The target is the acyl carrier protein of Aliivibrio fischeri.

Target sequence: MLNIDVVIDAMDAAGISLDSDVTLKENQDIIFEDLGLDSLDLFNLFLELENLTDRAVPDEEVDNFKTISDILTKY

Starting antibody Fv, with VH and VL each numbered sequentially: VH: QVQLVQSGAEVKKPGASVKVSCKASGYTFTDSPIHWVRQAPGQGLEWMGWIKPKKDETNYAQKFQGRVTMTRDTSISTAYMELSRLRSDDTAVYYCARNNGESIFSSAYALLYWGQGTLVTVSS VL: DIQMTQSPSSLSASVGDRVTITCRASQSINSYLNWYQQKPGKAPKLLIYAASSLESGVPSRFSGSGSGTDFTLTISSLQPEDFATYYCQQFRQLPLTFGQGTKVEIK

Here is the predicted structure of the unmutated complex.
């Protein structure tokens, strides 16, 4: 089961650099686009999550995961 | 109607640098990475890296680290690839390319749109 | 780096033939593989993404299959416009790497 610290570590491993590190725990409902992630960032993030969980996200399910909260509750 | 139009062919001597441009149109330039891929005559394709135009972020293949610089000018929707300390085995056609740019997850690194290519010849 | 090895390096075929090209990864890439077609003097054209998904506008005679390390591009009935060089490309990790290409020529 993923928790917020694991997801933050996965974002870092995916090479996703955000301007504010402390705000992620407080902003789990902000959509990734508004955090500045593009489609490449998202693919790299989900690749890291696949490495951790052995679960790939099919294309038809990608829209279920627009926020960190979506990952924590639906992954 | 996404288009990537590249600068013209170049002839360079060993030790020089070359800067290839790639002008994008038909989409919001800052929304998608631009990849650079080269192909030596009669050879296969070799990925060099990408640039994300929005924040000027880059990722270079280790083979080119230290010799390649990818930049962009968002005011004219143009990406640039500069390769320095040229040697004869850098002779190639250099392509810029872009994925489809949308939220199709499994196509993130599928290069759908390509420039026409720029031949760079390095000879003494 | 993940190395991609294509087989064969070249082949000769006639219009109407079934053509099969294989691509092998040096380690598992799951289904993170794309196929491209390239004609002389032209940029590559995306045919298949994610091993088996047909790109919009690509004829249905092209299909892809495989996962893990072994992948296949199949042209069910070769047409005159299909004489080209074909490349696989993995995107499991950076750097992106391509196979060396398979040239399909007129017999």
């Amino acid at each position: 089961m993923l928790n917020i610290d694991v997801v933050i570590d996965a974002m870092d491993a995916a090479g996703i650099s955000l301007d504010s590190d402390v705000t992620l725990k407080e902003n789990q409902d902000i959509i990734f686009e508004d955090l500045g992630l593009d489609s490449l960032d998202l693919f790299n993030l989900f690749l890291e999550l696949e490495n951790l969980t052995d679960r790939a996200v099919p294309d038809e399910e990608v829209d279920n995961f627009k926020t960190i909260s979506d990952i924590l509750t639906k992954y | 109607q996404v288009q990537l139009v590249q600068s013209g062919a170049e002839v360079k001597k060993p030790g020089a640098s070359v800067k290839v441009s790639c002008k994008a149109s038909g989409y919001t330039f800052t929304d998608s990475p631009i990849h650079w891929v080269r192909q030596a005559p009669g050879q296969g394709l070799e990925w060099m890296g990408w640039i994300k135009p929005k924040k000027d972020e880059t990722n270079y293949a280790q083979k080119f680290q230290g010799r390649v610089t990818m930049t962009r000018d968002t005011s004219i929707s143009t990406a640039y690839m500069e390769l320095s300390r040229l040697r004869s085995d850098d002779t190639a056609v250099y392509y810029c390319a872009r994925n489809n740019g949308e939220s199709i997850f499994s196509s993130a690194y599928a290069l759908l749109y390509w420039g026409q290519g720029t031949l760079v010849t390095v000879s003494s | 780096d993940i190395q991609m090895t294509q087989s064969p390096s070249s082949l000769s075929a006639s219009v109407g033939d079934r053509v099969t090209i294989t691509c092998r990864a040096s380690q598992s890439i799951n289904s993170y593989l794309n196929w491209y077609q390239q004609k002389p003097g032209k940029a590559p054209k995306l045919l298949i993404y994610a091993a088996s998904s047909l790109e919009s506008g690509v004829p249905s005679r092209f299909s892809g299959s495989g996962s893990g390390t072994d992948f296949t591009l199949t042209i069910s009935s070769l047409q005159p416009e299909d004489f080209a060089t074909y490349y696989c490309q993995q995107f499991r990790q950076l750097p992106l790497t391509f196979g060396q290409g398979t040239k399909v020529e007129i017999k």

All structures and binding effects here are computed estimates that await experimental confirmation.

Candidate 1 combines VH Pro33Glu and Ile104Leu. Pro33 rests against target Leu40, while Ile104 only grazes target Asp59. With these mutations installed, the binder is predicted to be superior. Glu33 keeps the Leu40 contact and Leu104 settles against Asp59, though VL Arg92 leaves target Leu47. Leucine's different branching may fit better, but the two effects cannot be separated. This becomes the template, the best design so far.

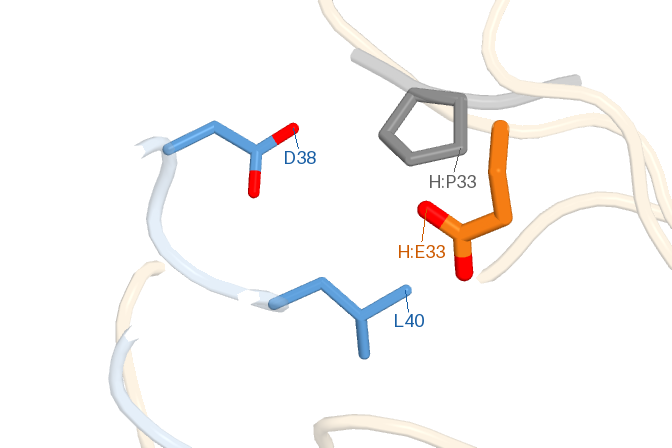
VH Pro33Glu beside target Asp38 and Leu40, with the old side chain gray, the new one orange and target residues blue. These views use one predicted model apiece and draw its polar contacts as dashes; the description keeps to bonds found in a majority of the models.

Candidate 2 carries VH Trp50Met and Phe105Trp. Trp50 now only skims target Leu40, whereas Phe105 nestles among target Leu42, Phe43, Phe46 and Val62 and hydrogen-bonds through its backbone to Asp59. With this pair, predicted binding weakens sharply. No reliable complex emerges. Tryptophan may be too large for that hydrophobic pocket, although Met50 could also contribute.

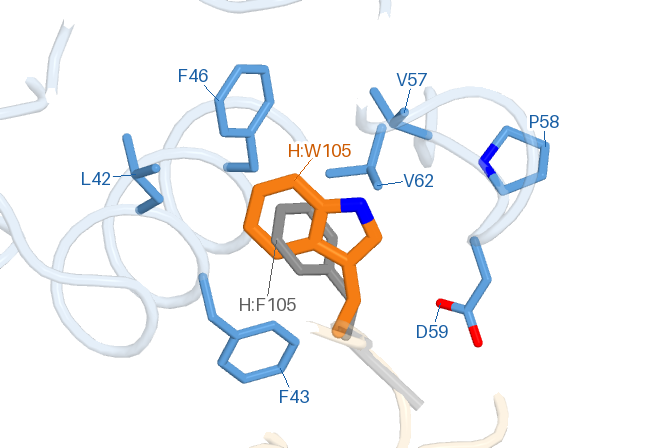
VH Phe105Trp with target Leu42, Phe43, Phe46 and Val62.

Candidate 3 introduces VH Phe105Leu, Ser106Asn and Tyr109Pro, plus VL Arg92Pro. Phe105 fills the pocket and Tyr109 covers target Leu40 and Phe43, while Ser106, Tyr109 and Arg92 hydrogen-bond to target Asp59, Asn44 and Asn51, respectively. These mutations are expected to render the binder far less potent than the template. Its placement becomes uncertain, plausibly because two rings disappear and prolines constrain both CDR3 loops.

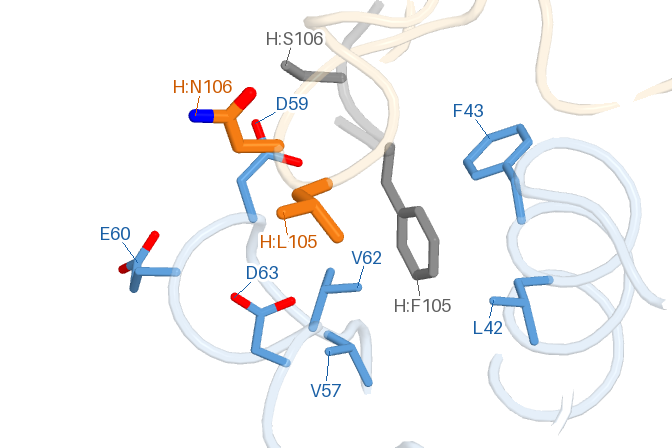
VH Phe105Leu and Ser106Asn, laid onto the template's pose, near target Leu42, Phe43 and Asp59.

Candidate 4 makes VH Leu104Asn and Ser106His with VL Phe91Tyr and Arg92Thr. Leu104 and Ser106 engage target Asp59, Phe91 meets target Phe43, and Arg92 bonds to target Asn51. With these installed, the modelled binder proves inferior. Tyr91 retains Phe43, but Asn104 and Thr92 make only glancing contacts. His106 leans on Asp59 and bonds instead to the backbone of target Val57. The lost hydrogen bonds to Asp59 and Asn51 are a likely cost.

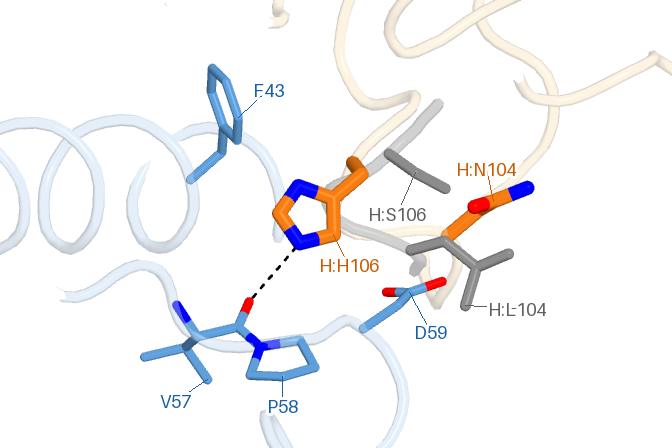
VH Ser106His and Leu104Asn near target Val57, Pro58 and Asp59.

Candidate 5 pairs VH Glu33Arg with Tyr109Phe. Both original residues touch target Leu40, and Tyr109 also contacts Phe43 and bonds to Asn44. With these mutations, computed binding falls steeply, and the complex cannot be placed with confidence. Phenylalanine lacks tyrosine's hydrogen-bonding hydroxyl, and Arg33 brings bulk and opposite charge, so either could be responsible.

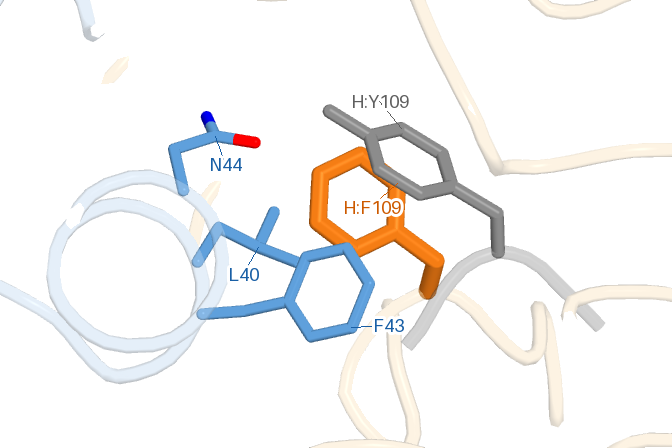
VH Tyr109Phe with target Leu40, Phe43 and Asn44.

Candidate 6 tests VL Tyr32Phe and Phe91Val. Tyr32 lies against target Leu47 and Glu50, hydrogen-bonding to the latter, and Phe91 adjoins target Phe43. The pair is predicted to leave the binder much less potent. No dependable binding arrangement is found, perhaps because a hydroxyl and an aromatic contact are removed together.

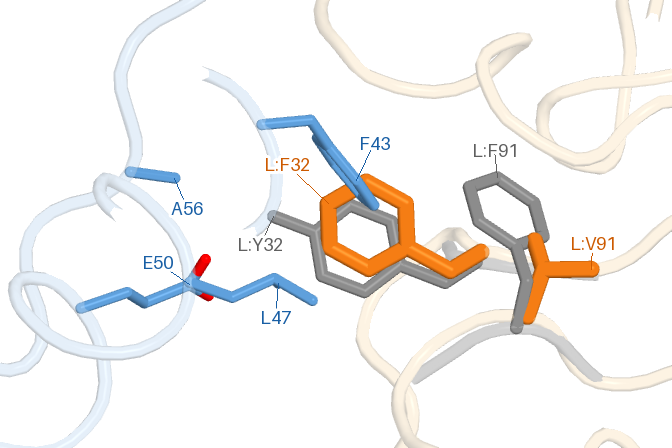
VL Tyr32Phe and Phe91Val, laid onto the template's pose, near target Phe43, Leu47 and Glu50.

Candidate 7 has VH Leu104Ile and VL Phe91Trp, at positions touching target Asp59 and Phe43, respectively. With both installed, the binder is expected to be greatly inferior, and its orientation is unresolved. The starting design accommodates Ile104, so crowding by the larger Trp91 is a reasonable, though untested, explanation.

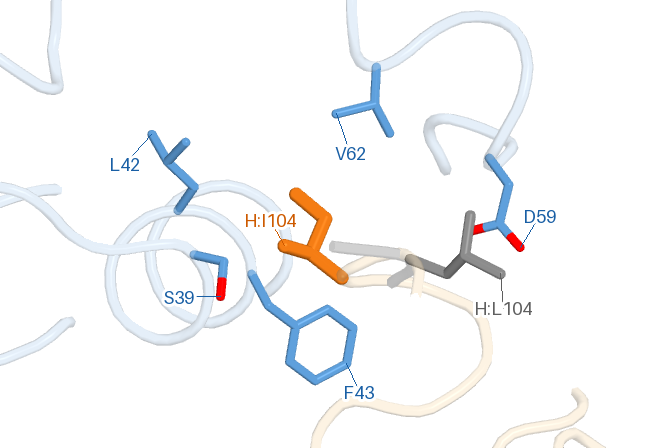
VH Leu104Ile, laid onto the template's pose, near target Ser39, Asp59 and Val62.

Candidate 8 combines VH Lys52Arg and Glu57Val. Lys52 forms salt bridges with target Asp38 and Asp41 and touches Leu40, while Glu57 sits close to the like-charged Asp41. With these mutations, predicted binding weakens greatly. Arg52 keeps both bridges but loses Leu40, VH Val57 brushes target Gly15, and VL Arg92 gains contact with target Glu50. These modest shifts do not explain so large a drop.

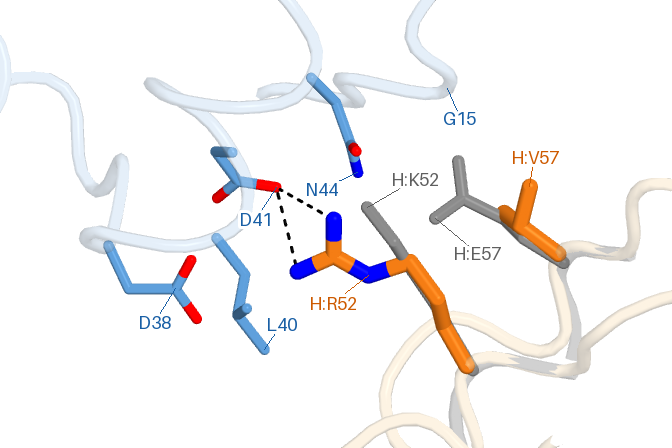
VH Lys52Arg and Glu57Val, with the template laid onto the new pose, near target Gly15, Asp38, Leu40 and Asp41.

Candidate 9 brings together VH Lys52Arg and Phe105Leu with VL Asn30Glu and Arg92Lys. Lys52 bridges the two target aspartates, Phe105 occupies the pocket, and Asn30 and Arg92 bond to target Glu50 and Asn51. The set is computed to render the binder far less potent, with no trustworthy structure for the complex. Glu30 may repel Glu50, and leucine may underfill the pocket.

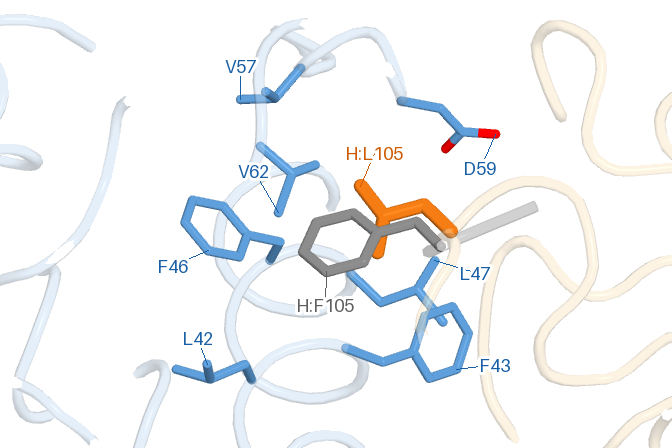
VH Phe105Leu with target Leu42, Phe43, Phe46 and Val62.

Candidate 10 carries only VH Glu57Asn, at the acidic residue near target Asp41. With it installed, the binder is predicted to be superior. Asn57 makes no lasting target contact, but VH Lys55 gains a hydrogen bond to the backbone of target Gly36, and VH Phe105 reaches target Val57. Relief of charge repulsion is the likely reason. Valine also removes that charge in candidate 8, where its hydrophobicity or the accompanying Arg52 may outweigh the benefit. Asn57 joins the template.

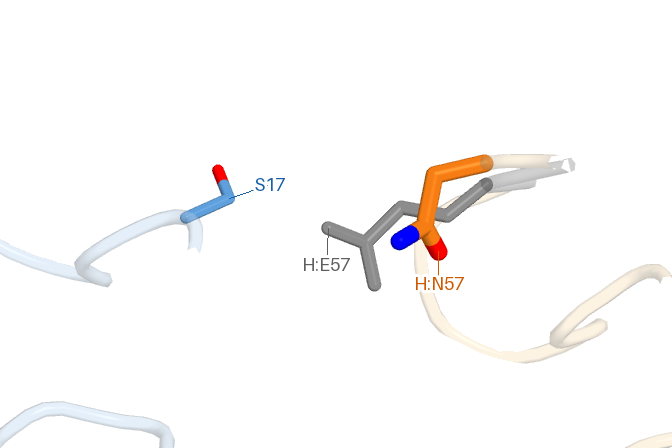
VH Glu57Asn with target Ser17.

Candidate 11 tries VH Phe105Lys and VL Asn30Arg, replacing the pocket's aromatic ring and a hydrogen-bond partner of target Glu50. With these mutations, modelled binding drops sharply. Lys105 forms a salt bridge with Glu50 and Arg30 forms one with target Asp54. However, Lys105 abandons target Leu42 and Val62, VH Lys55 loses its bridge to target Asp19, and VL Tyr32 loses target Phe43. New charge pairs apparently cannot repay these losses.

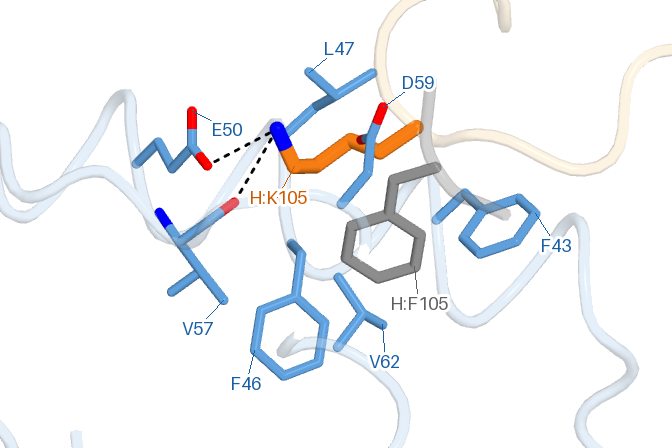
VH Phe105Lys with target Phe43, Phe46, Leu47 and Glu50.

Candidate 12 introduces VH Lys55Gly and Phe105Val with VL Asn30Ile and Tyr32Lys. Lys55 bridges to target Asp19 and bonds to the backbones of Ser17 and Gly36, Phe105 fills the pocket, and Asn30 and Tyr32 bond to target Glu50. These changes are expected to make the binder much less potent. Its position is undetermined, probably because anchors across the whole interface are disturbed at once.

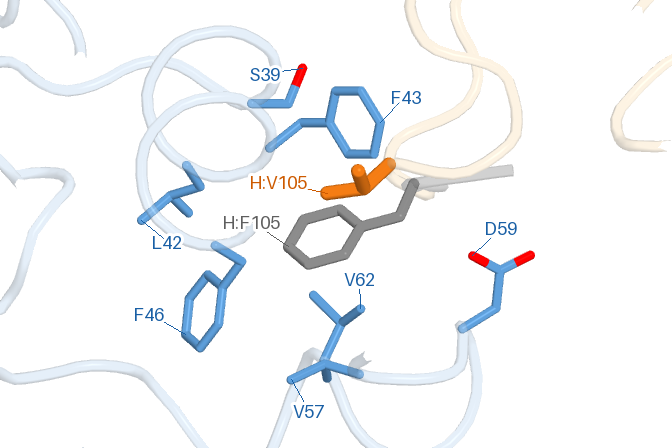
VH Phe105Val, laid onto the template's pose, near target Leu42, Phe43, Phe46 and Val62.

Candidate 13 makes VH Ser103Phe, Phe105Gly, Ser106Arg and Ala108Ser. Around the pocket-filling Phe105, Ser103 grazes target Ser39, Ser106 bonds to Asp59, and Ala108 touches Phe43. With all four installed, the computed binder proves far inferior. Phe103 rests on Ser39, Arg106 forms a salt bridge with Asp59, and Ser108 keeps Phe43. Yet Gly105 scarcely reaches Phe43, and VH Leu104 leaves Asp59. The emptied pocket is probably the main cost.

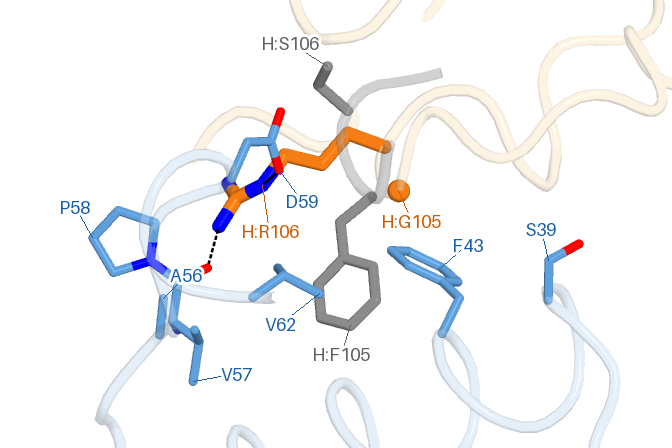
VH Phe105Gly and Ser106Arg near target Phe43, Val57, Asp59 and Val62.

Candidate 14 carries VH Ser103Gly, Ser107Thr and Ala108Ser, plus VL Ser31Asn. Ser103 skims target Ser39 and Ala108 touches Phe43, while the other two have no persistent target contact. With these mutations, predicted binding improves. The four positions keep their contact pattern and VL Tyr32 loses target Phe43, so contacts do not explain the gain. A subtle change in loop shape is possible. All four enter the template.

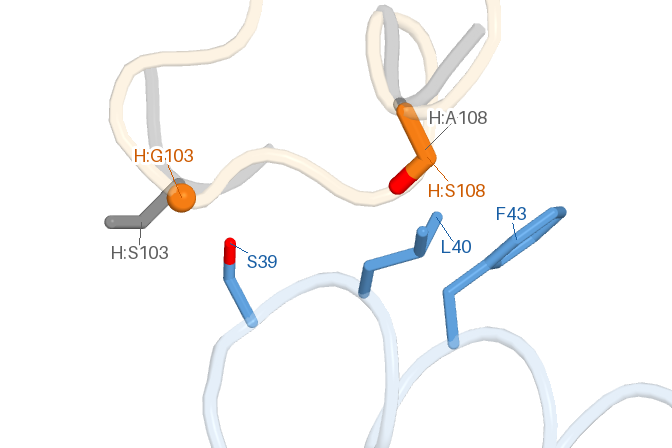
VH Ala108Ser and Ser103Gly near target Ser39, Leu40 and Phe43.

Candidate 15 combines VH Phe105Leu with the reversions Gly103Ser, Leu104Ile and Ser108Ala. Phe105 occupies the pocket, while the other three graze target Ser39, touch Asp59 and touch Phe43, respectively. The set is predicted to render the binder far less potent than the template. The reverted positions keep those contacts, with Ser103 also brushing target Val62, but Leu105 no longer reaches target Leu42. An underfilled pocket may add to the cost of undoing parts of earlier gains.

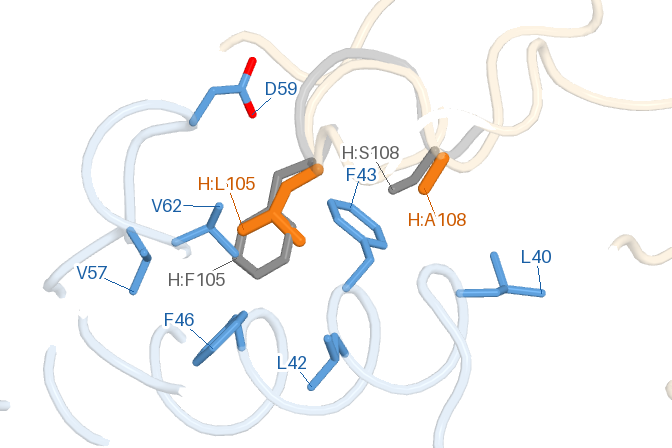
VH Phe105Leu and Ser108Ala near target Leu42, Phe43, Phe46 and Val62.

Candidate 14 is the best overall, with a confidently modelled interface and far better predicted binding than the start. It carries VH Pro33Glu, Glu57Asn, Ser103Gly, Ile104Leu, Ser107Thr and Ala108Ser, and VL Ser31Asn.

Final sequence: VH: QVQLVQSGAEVKKPGASVKVSCKASGYTFTDSEIHWVRQAPGQGLEWMGWIKPKKDNTNYAQKFQGRVTMTRDTSISTAYMELSRLRSDDTAVYYCARNNGEGLFSTSYALLYWGQGTLVTVSS VL: DIQMTQSPSSLSASVGDRVTITCRASQSINNYLNWYQQKPGKAPKLLIYAASSLESGVPSRFSGSGSGTDFTLTISSLQPEDFATYYCQQFRQLPLTFGQGTKVEIK

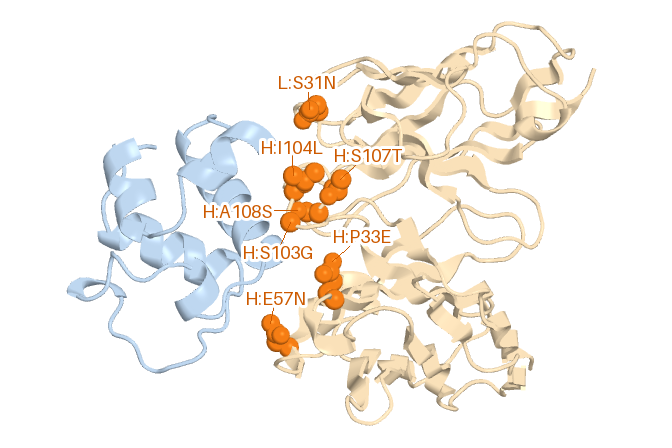
The final complex, with the target pale blue, the binder pale orange and side chains that differ from the start as orange spheres.

For this target, the predictions favor a hydrophobic center bordered by partners for its acidic residues. VH 105 suits phenylalanine, which spans target Leu42, Phe43, Phe46, Val57 and Val62. Every candidate replacing it fares far worse, though always alongside other mutations. VH Tyr109 and VL Phe91 supply further rings against Phe43, and the tyrosine also bonds to target Asn44.

At the border, the models favor lysines at VH 52 and 55 for target Asp38, Asp41 and Asp19, and leucine at VH 104 with serine at 106 for Asp59. Target Glu50 takes hydrogen bonds from VL Asn30 and Tyr32 and, in the final design, a salt bridge from VL Arg92, which also bonds to Asn51. Neutral asparagine is preferred to glutamate at VH 57, the only change tested alone. The predictions argue against placing an acid beside Asp41, resizing the central rings, removing the tyrosine hydroxyls, or trading hydrophobic fit for extra salt bridges.